A tryptophan in the target's C-terminal helix marked one edge of the binding site, a surface rich in leucine and bordered by arginines. The target was a bacterial transcriptional regulator of the HxlR family, and the binder was a helical minibinder of 71 residues. However plausible, the structures and binding effects described here were computed, not measured.

Target sequence: MAKSPPKPGKKVRSSESGRPIMALLDLLGRRWALRIIWELREGPLRFRGLQEASGGLSPTLLNQRLRELREADAVELTDKGYRLTKDGEELFVVLAPLNDWAEKWALRTSNNEVT

Starting binder: SGEAEFMEALGDLFRFLYEFGERKGLAALARILRAIGGSPEEFRRVVSELDPEDARRLRSAMRNLRRAASQ

Predicted complex (target, then binder):
Amino acid sequence: MAKSPPKPGKKVRSSESGRPIMALLDLLGRRWALRIIWELREGPLRFRGLQEASGGLSPTLLNQRLRELREADAVELTDKGYRLTKDGEELFVVLAPLNDWAEKWALRTSNNEVT
Amino acid sequence: SGEAEFMEALGDLFRFLYEFGERKGLAALARILRAIGGSPEEFRRVVSELDPEDARRLRSAMRNLRRAASQ
């Protein structure tokens, strides 16, 4: 389905809001979406820089993901290139500890395959 | 990098969770999340109760996440 993703970065009133967590899962579950957020973690990159950092992602797909992330207010375009918005930075901070947790979890589940 | 590959694998898990939650509801989604954080026996039991396609997708997503995290 070619629907635009919901905008997970929009503020939602608590009493009348939709389901922001589902919108977030929809956006972040799109191919390359989290990778782009990761690559922008240390400051702005221009389009070609993002393409190179992601291992040569096609221009069409990269442009589509950037549009979706900008519509969600997770990424913005500046004269220095694409960068995380404040909401995008907060999202990255929430997601980063999951990598540490997963490393410990993976070691526990794969120890019998190390030797 | 392994961190970059981990983010891609995490995205795959989020896609499954979104699609599963839309079809089965938040209570069923919460059960999956509890199983992921629980014991291997609990995970195996919950996965055995899923439709075959959901079970296959969840196993694949978790395997990819484990592989990426161990790099």

The binder's first helix supplied most of the starting interface, running from target W38 past L34 and L25 to M22. Its fourth helix rested against that edge tryptophan, W105. Each design was made from the current lead and compared with it, and all substitutions were in the binder.

## Design 1: Y18R and R66Y

Y18R with R66Y ranked worse than the starting binder. In helix 1, Y18 had lain against target M22, L25 and D26, while R66 in helix 4 had met target W105, A106 and T109. The variant could not be placed reliably on the target, and neither substitution could be blamed alone.

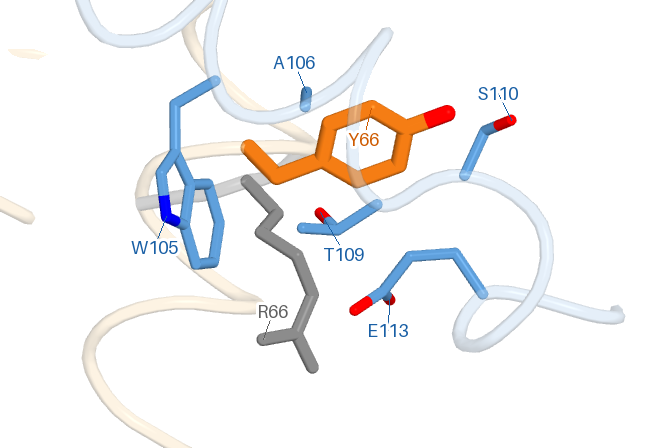
R66Y beside target W105, A106 and T109, with the old side chain gray, the new one orange and target residues blue. The close-ups each come from a single predicted structure, whose polar contacts are dashed; the text counts only contacts that most of the models share.

## Design 2: M7G and E8D

Combining M7G and E8D brought a predicted loss. M7 had leaned on target W38, and E8 had formed a salt bridge with target R35. No dependable binding mode emerged. Glycine removes the side chain and tends to loosen helices, a possible cause that this pair could not isolate.

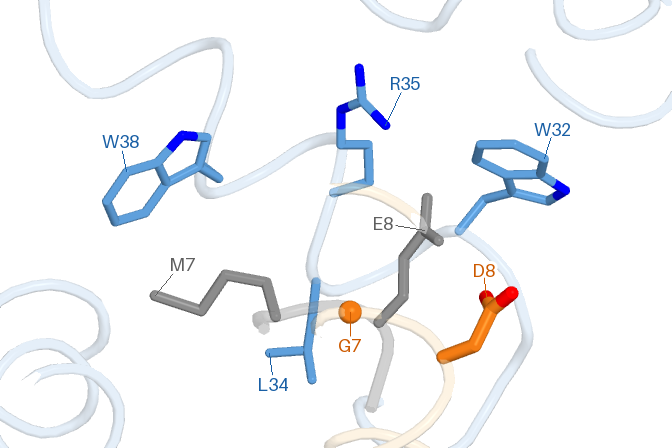
M7G and E8D with target W32, L34, R35 and W38.

## Design 3: E3M

With E3M, the modelled interface improved. Near the start of helix 1, glutamate had touched target W38; methionine kept that contact and also reached target N99. A flexible, nonpolar side chain probably suited the tryptophan ring better than a charged one. Although binder R66 lost touch with target T109, this design became the current lead.

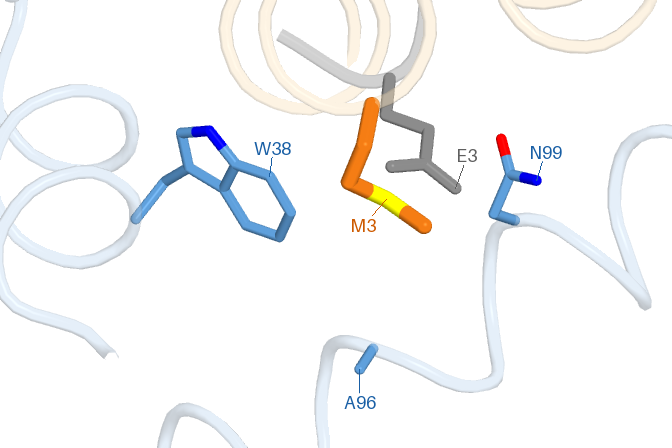
E3M with target W38, A96 and N99.

## Design 4: E22L

E22L left the ranking about level and was not kept. In the current lead, E22 lay against target K11, whereas leucine met target M22. Exchanging one contact for another late in helix 1 apparently mattered little.

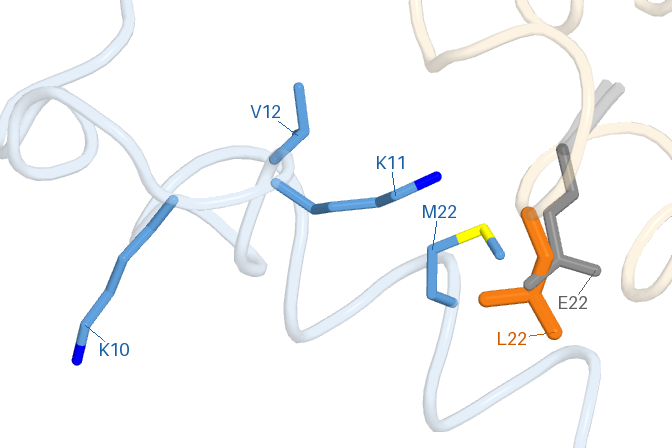
E22L with target K10, K11, V12 and M22.

## Design 5: F14I

F14I came out behind in the prediction. From the middle of helix 1, F14 had nestled among target L25, L28, L34 and L95. Isoleucine retained L25 and L28 and added G29, but seemed too short to reach L34 and L95. Binder L17 also lost its contact with target L25.

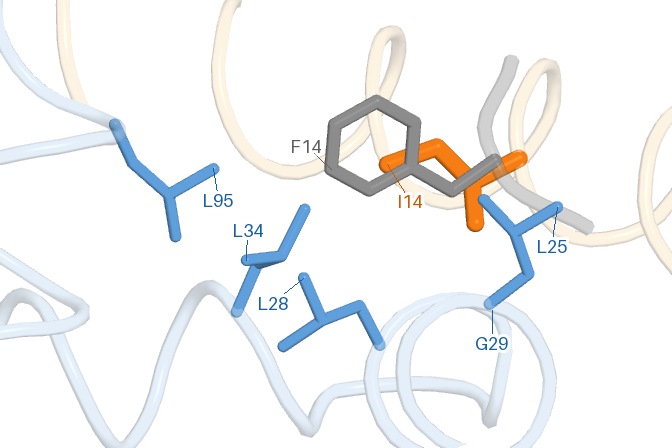
F14I with target L25, L28, G29, L34 and L95.

## Design 6: F14L

F14L was predicted to diminish binding. Leucine held on to target L25 and L28 but gave up L34 and L95. Since leucine is both hydrophobic and comfortable in helices, the result suggested that the ring's reach and shape were what counted.

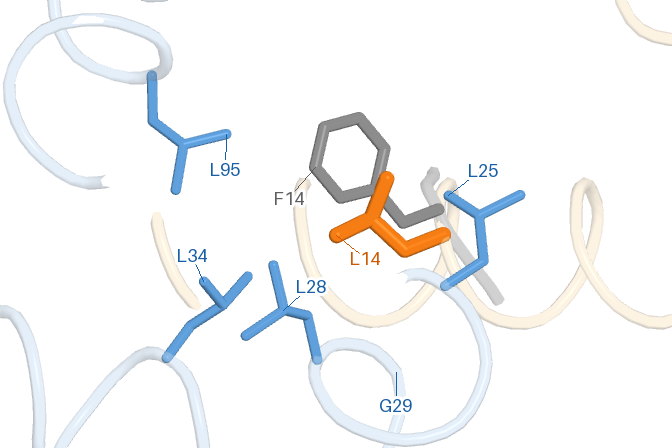
F14L with target L25, L28, L34 and L95.

## Design 7: F14Y

F14Y ranked far worse. Phenylalanine had fitted the target's leucine cluster, but the tyrosine variant found no convincing placement. Its added hydroxyl would plausibly be crowded there and lack a hydrogen-bond partner.

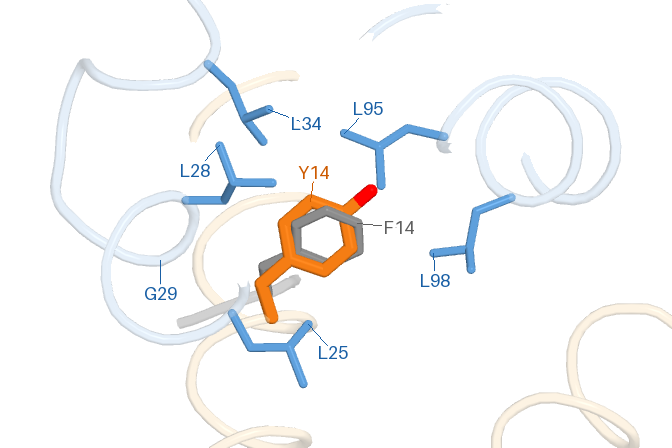
F14Y among target L25, L28, L34, L95 and L98.

## Design 8: E8D

E8D alone gave a predicted gain and joined E3M in the current lead. Aspartate kept glutamate's salt bridge to target R35, so the contacts did not explain the difference. The result pointed to M7G as the likelier problem in design 2, although that design lacked E3M.

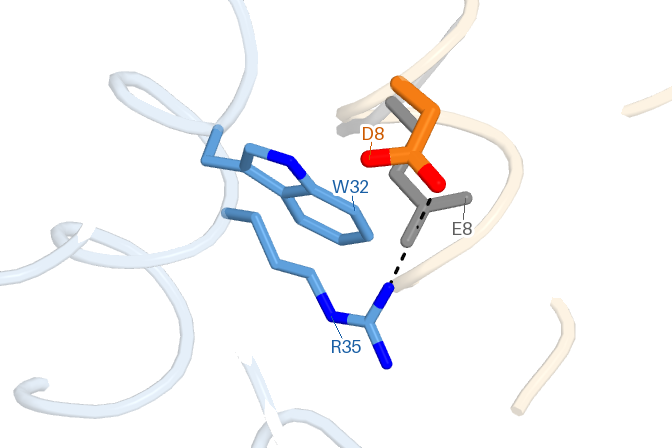
E8D with target W32 and R35.

## Design 9: K24P

K24P produced a large predicted loss. Neither lysine nor proline made a lasting contact with the target from this spot at the end of helix 1. Proline restricts the backbone and lacks an amide hydrogen, so it may have disturbed the binder's own fold.

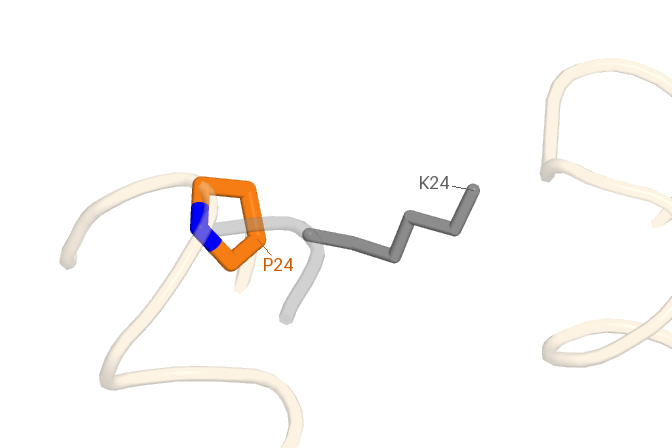
K24P, with no target residue near enough to be drawn.

## Design 10: S1L and I36Y

With S1L and I36Y, the modelled interface deteriorated sharply. The terminal S1 had grazed target W38, which leucine did not. In helix 2, I36 had rested on target W101, and tyrosine touched L98 as well. However, the binder shifted: M3 lost target N99, and F6 and L10 lost target L98. The bulkier ring may have displaced helix 1, though its effect was not isolated.

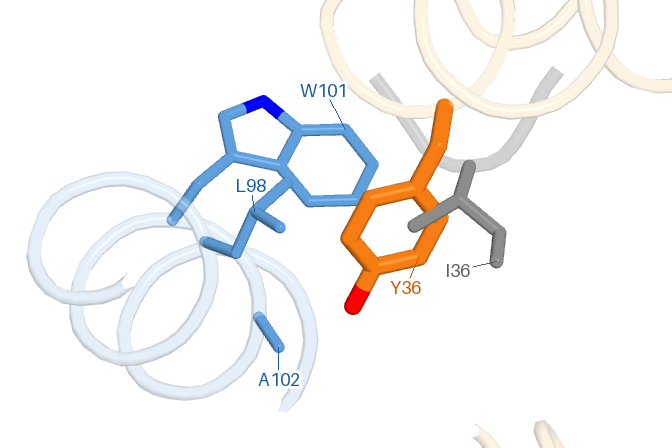
I36Y with target L98, W101 and A102.

## Design 11: Y18R

On its own, Y18R came out far behind in the prediction. Tyrosine had covered target M22, L25 and D26, and no trustworthy complex was modelled with arginine. Despite the nearby acidic D26, a flexible positive side chain seemed a poor replacement for a ring over methionine and leucine.

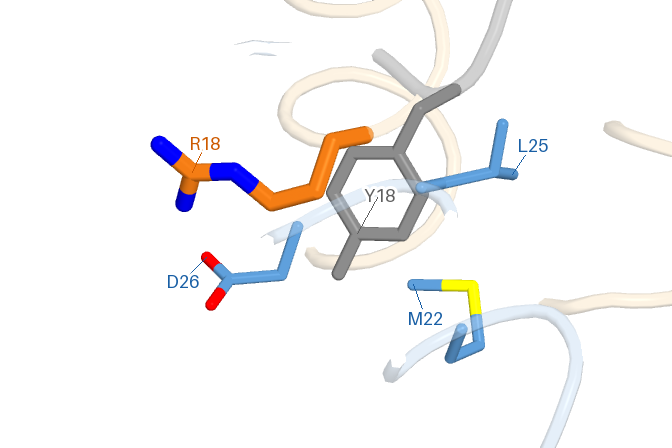
Y18R with target M22, L25 and D26.

## Design 12: L10E

L10E was predicted to diminish binding greatly. One helical turn from F14, L10 had sat against target L34 and L98. With glutamate, the binder's position became uncertain, probably because burying a charge between leucines is costly.

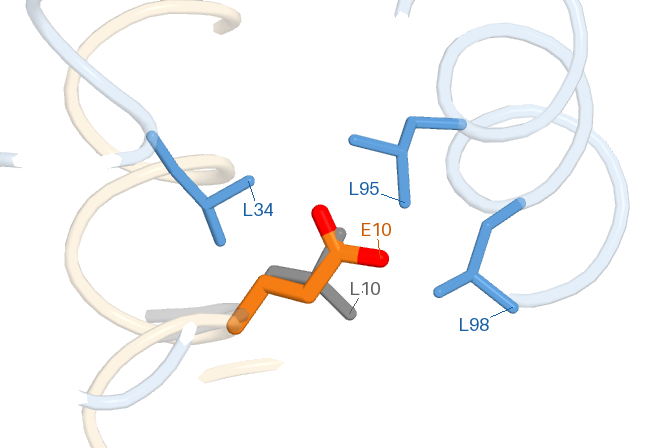
L10E with target L34, L95 and L98.

## Design 13: F14I

F14I, now on the lead carrying E8D, again ranked worse. Isoleucine once more traded target L34 and L95 for G29, and binder L17 came away from target L25. The change at position 8 evidently did not relax the preference for phenylalanine.

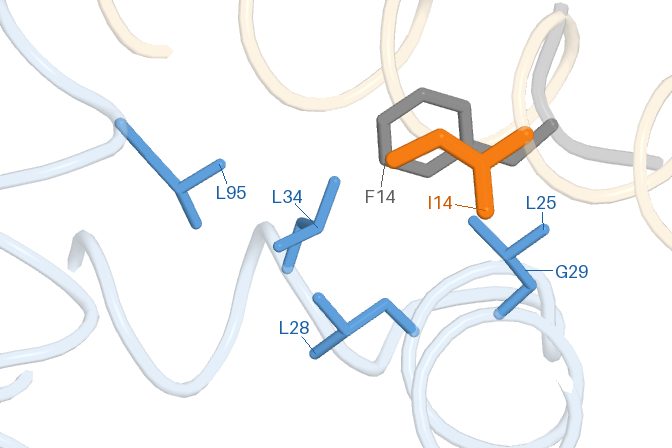
F14I beside target L25, L28, G29, L34 and L95.

## Design 14: Y18L and I36Y

Pairing Y18L with I36Y led to a large predicted loss. Y18 had contacted target M22, L25 and D26, and I36 target W101, but the new model was too uncertain to assign contacts. Because I36Y had already appeared in a poorly ranked pair, this did not show whether leucine alone could serve at position 18.

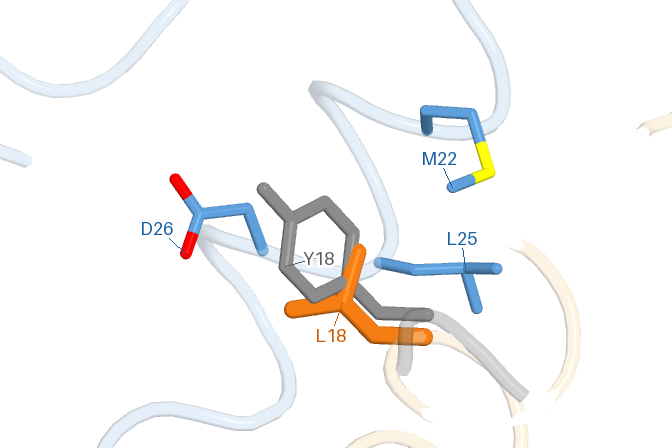
Y18L with target M22, L25 and D26.

## Design 15: F14Y

Repeated with E8D present, F14Y fell far behind in the prediction. No reliable arrangement replaced phenylalanine's contacts with target L25, L28, L34 and L95, again consistent with a pocket intolerant of the hydroxyl.

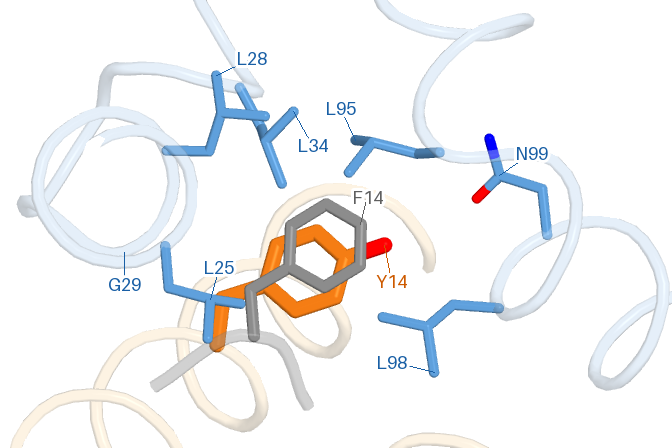
F14Y with target L25, L28, L34, L95, L98 and N99.

## Design 16: R66V

R66V ranked far better and was carried into the current lead. Valine touched target W105 and A106 just as arginine had, and the new contacts arose elsewhere. Binder F43 met target W105, a backbone hydrogen bond linked binder I36 to that tryptophan, and binder L10 reached target L95. A compact, nonpolar side chain may have let the neighbouring helices settle around W105.

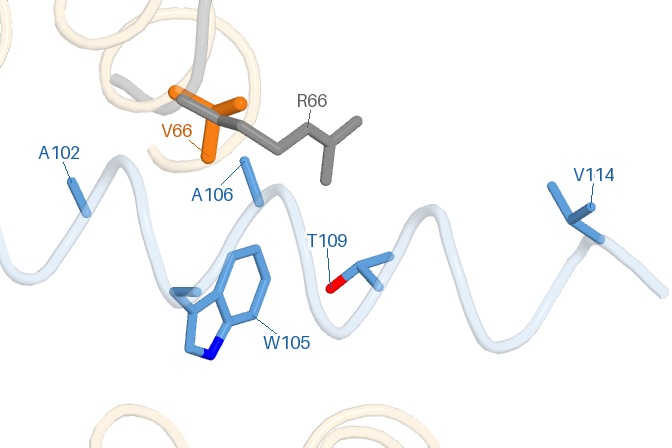
R66V with target A102, W105, A106 and T109.

## Design 17: E5G and F43R

The modelled interface deteriorated with E5G and F43R. Glycine lost E5's faint contact with target R35. In helix 3, arginine still lay on target W105 but brought its positive charge near target R108. The hydrogen bond from binder I36 disappeared, as did the contacts of binder L10 with target L95 and binder L65 with target A102. Charge repulsion, a looser first helix or both could have been responsible.

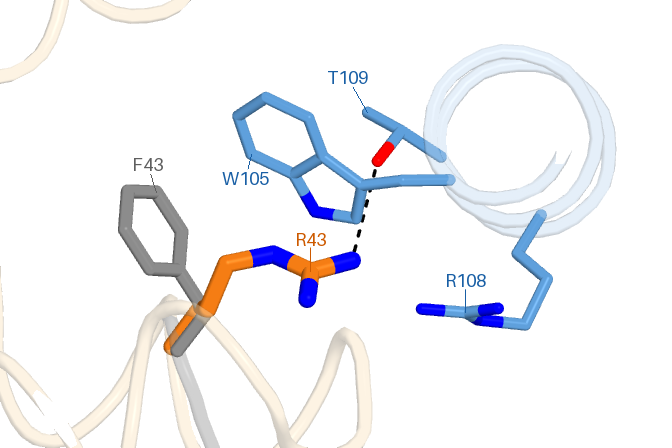
F43R with target W105, R108 and T109.

## Design 18: M7F and G38A

Together, M7F and G38A were predicted to boost binding, and both were kept. M7 had by then been touching target L34, W38 and F92; phenylalanine preserved those contacts and extended to L95 and A96. In helix 2, alanine brushed target R108 where glycine had made no stable contact, and binder P40 gained target W105. Fuller packing by the ring was a plausible cause, but neither substitution was tested alone.

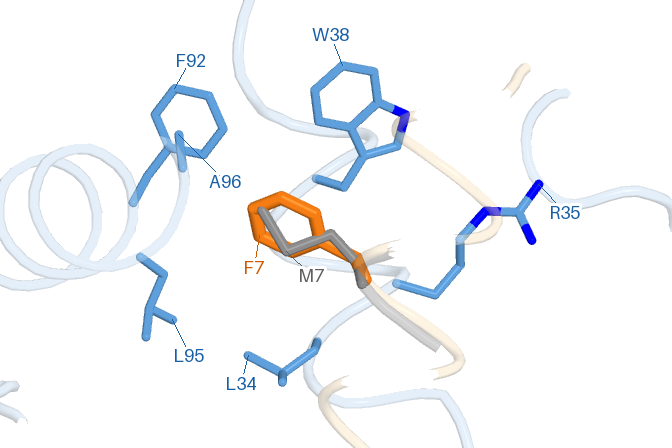
M7F with target L34, W38, F92, L95 and A96.

## The final binder

The best design overall was design 18, which carried E3M, M7F, E8D, G38A and R66V. It ranked far better than the starting binder, and its interface was predicted with confidence.

Final sequence: SGMAEFFDALGDLFRFLYEFGERKGLAALARILRAIGASPEEFRRVVSELDPEDARRLRSAMRNLVRAASQ

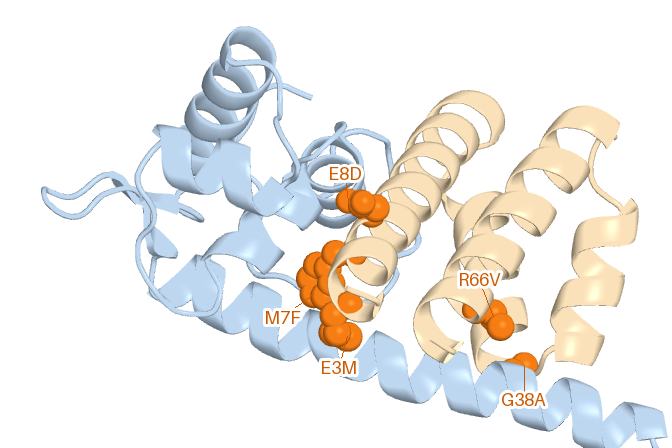
The whole final complex, with the target pale blue, the binder pale orange and side chains that differ from the start as orange spheres.

## What the predictions favored

The predictions favored a hydrophobic face along binder helix 1. Phenylalanine at position 14 spanned target L25, L28, L34 and L95 and outranked isoleucine, leucine and tyrosine. Binder L10 and F7 extended that nonpolar surface, M3 lay on target W38, and Y18 covered target M22 and L25. Charge fitted at the rim, where binder D8 paired with target R35 and the unvaried R15 with target D26.

Around target W105, the preferred arrangement was a compact valine at binder position 66, with nonpolar I36, P40, F43 and M62 gathered about the ring.

The predictions argued against charge at binder positions 10 or 18, a shorter or hydroxyl-bearing side chain at 14, and proline at 24. Glycine within helix 1, tyrosine at 36 and a positive charge near target R108 also looked best avoided, though that evidence came only from paired substitutions.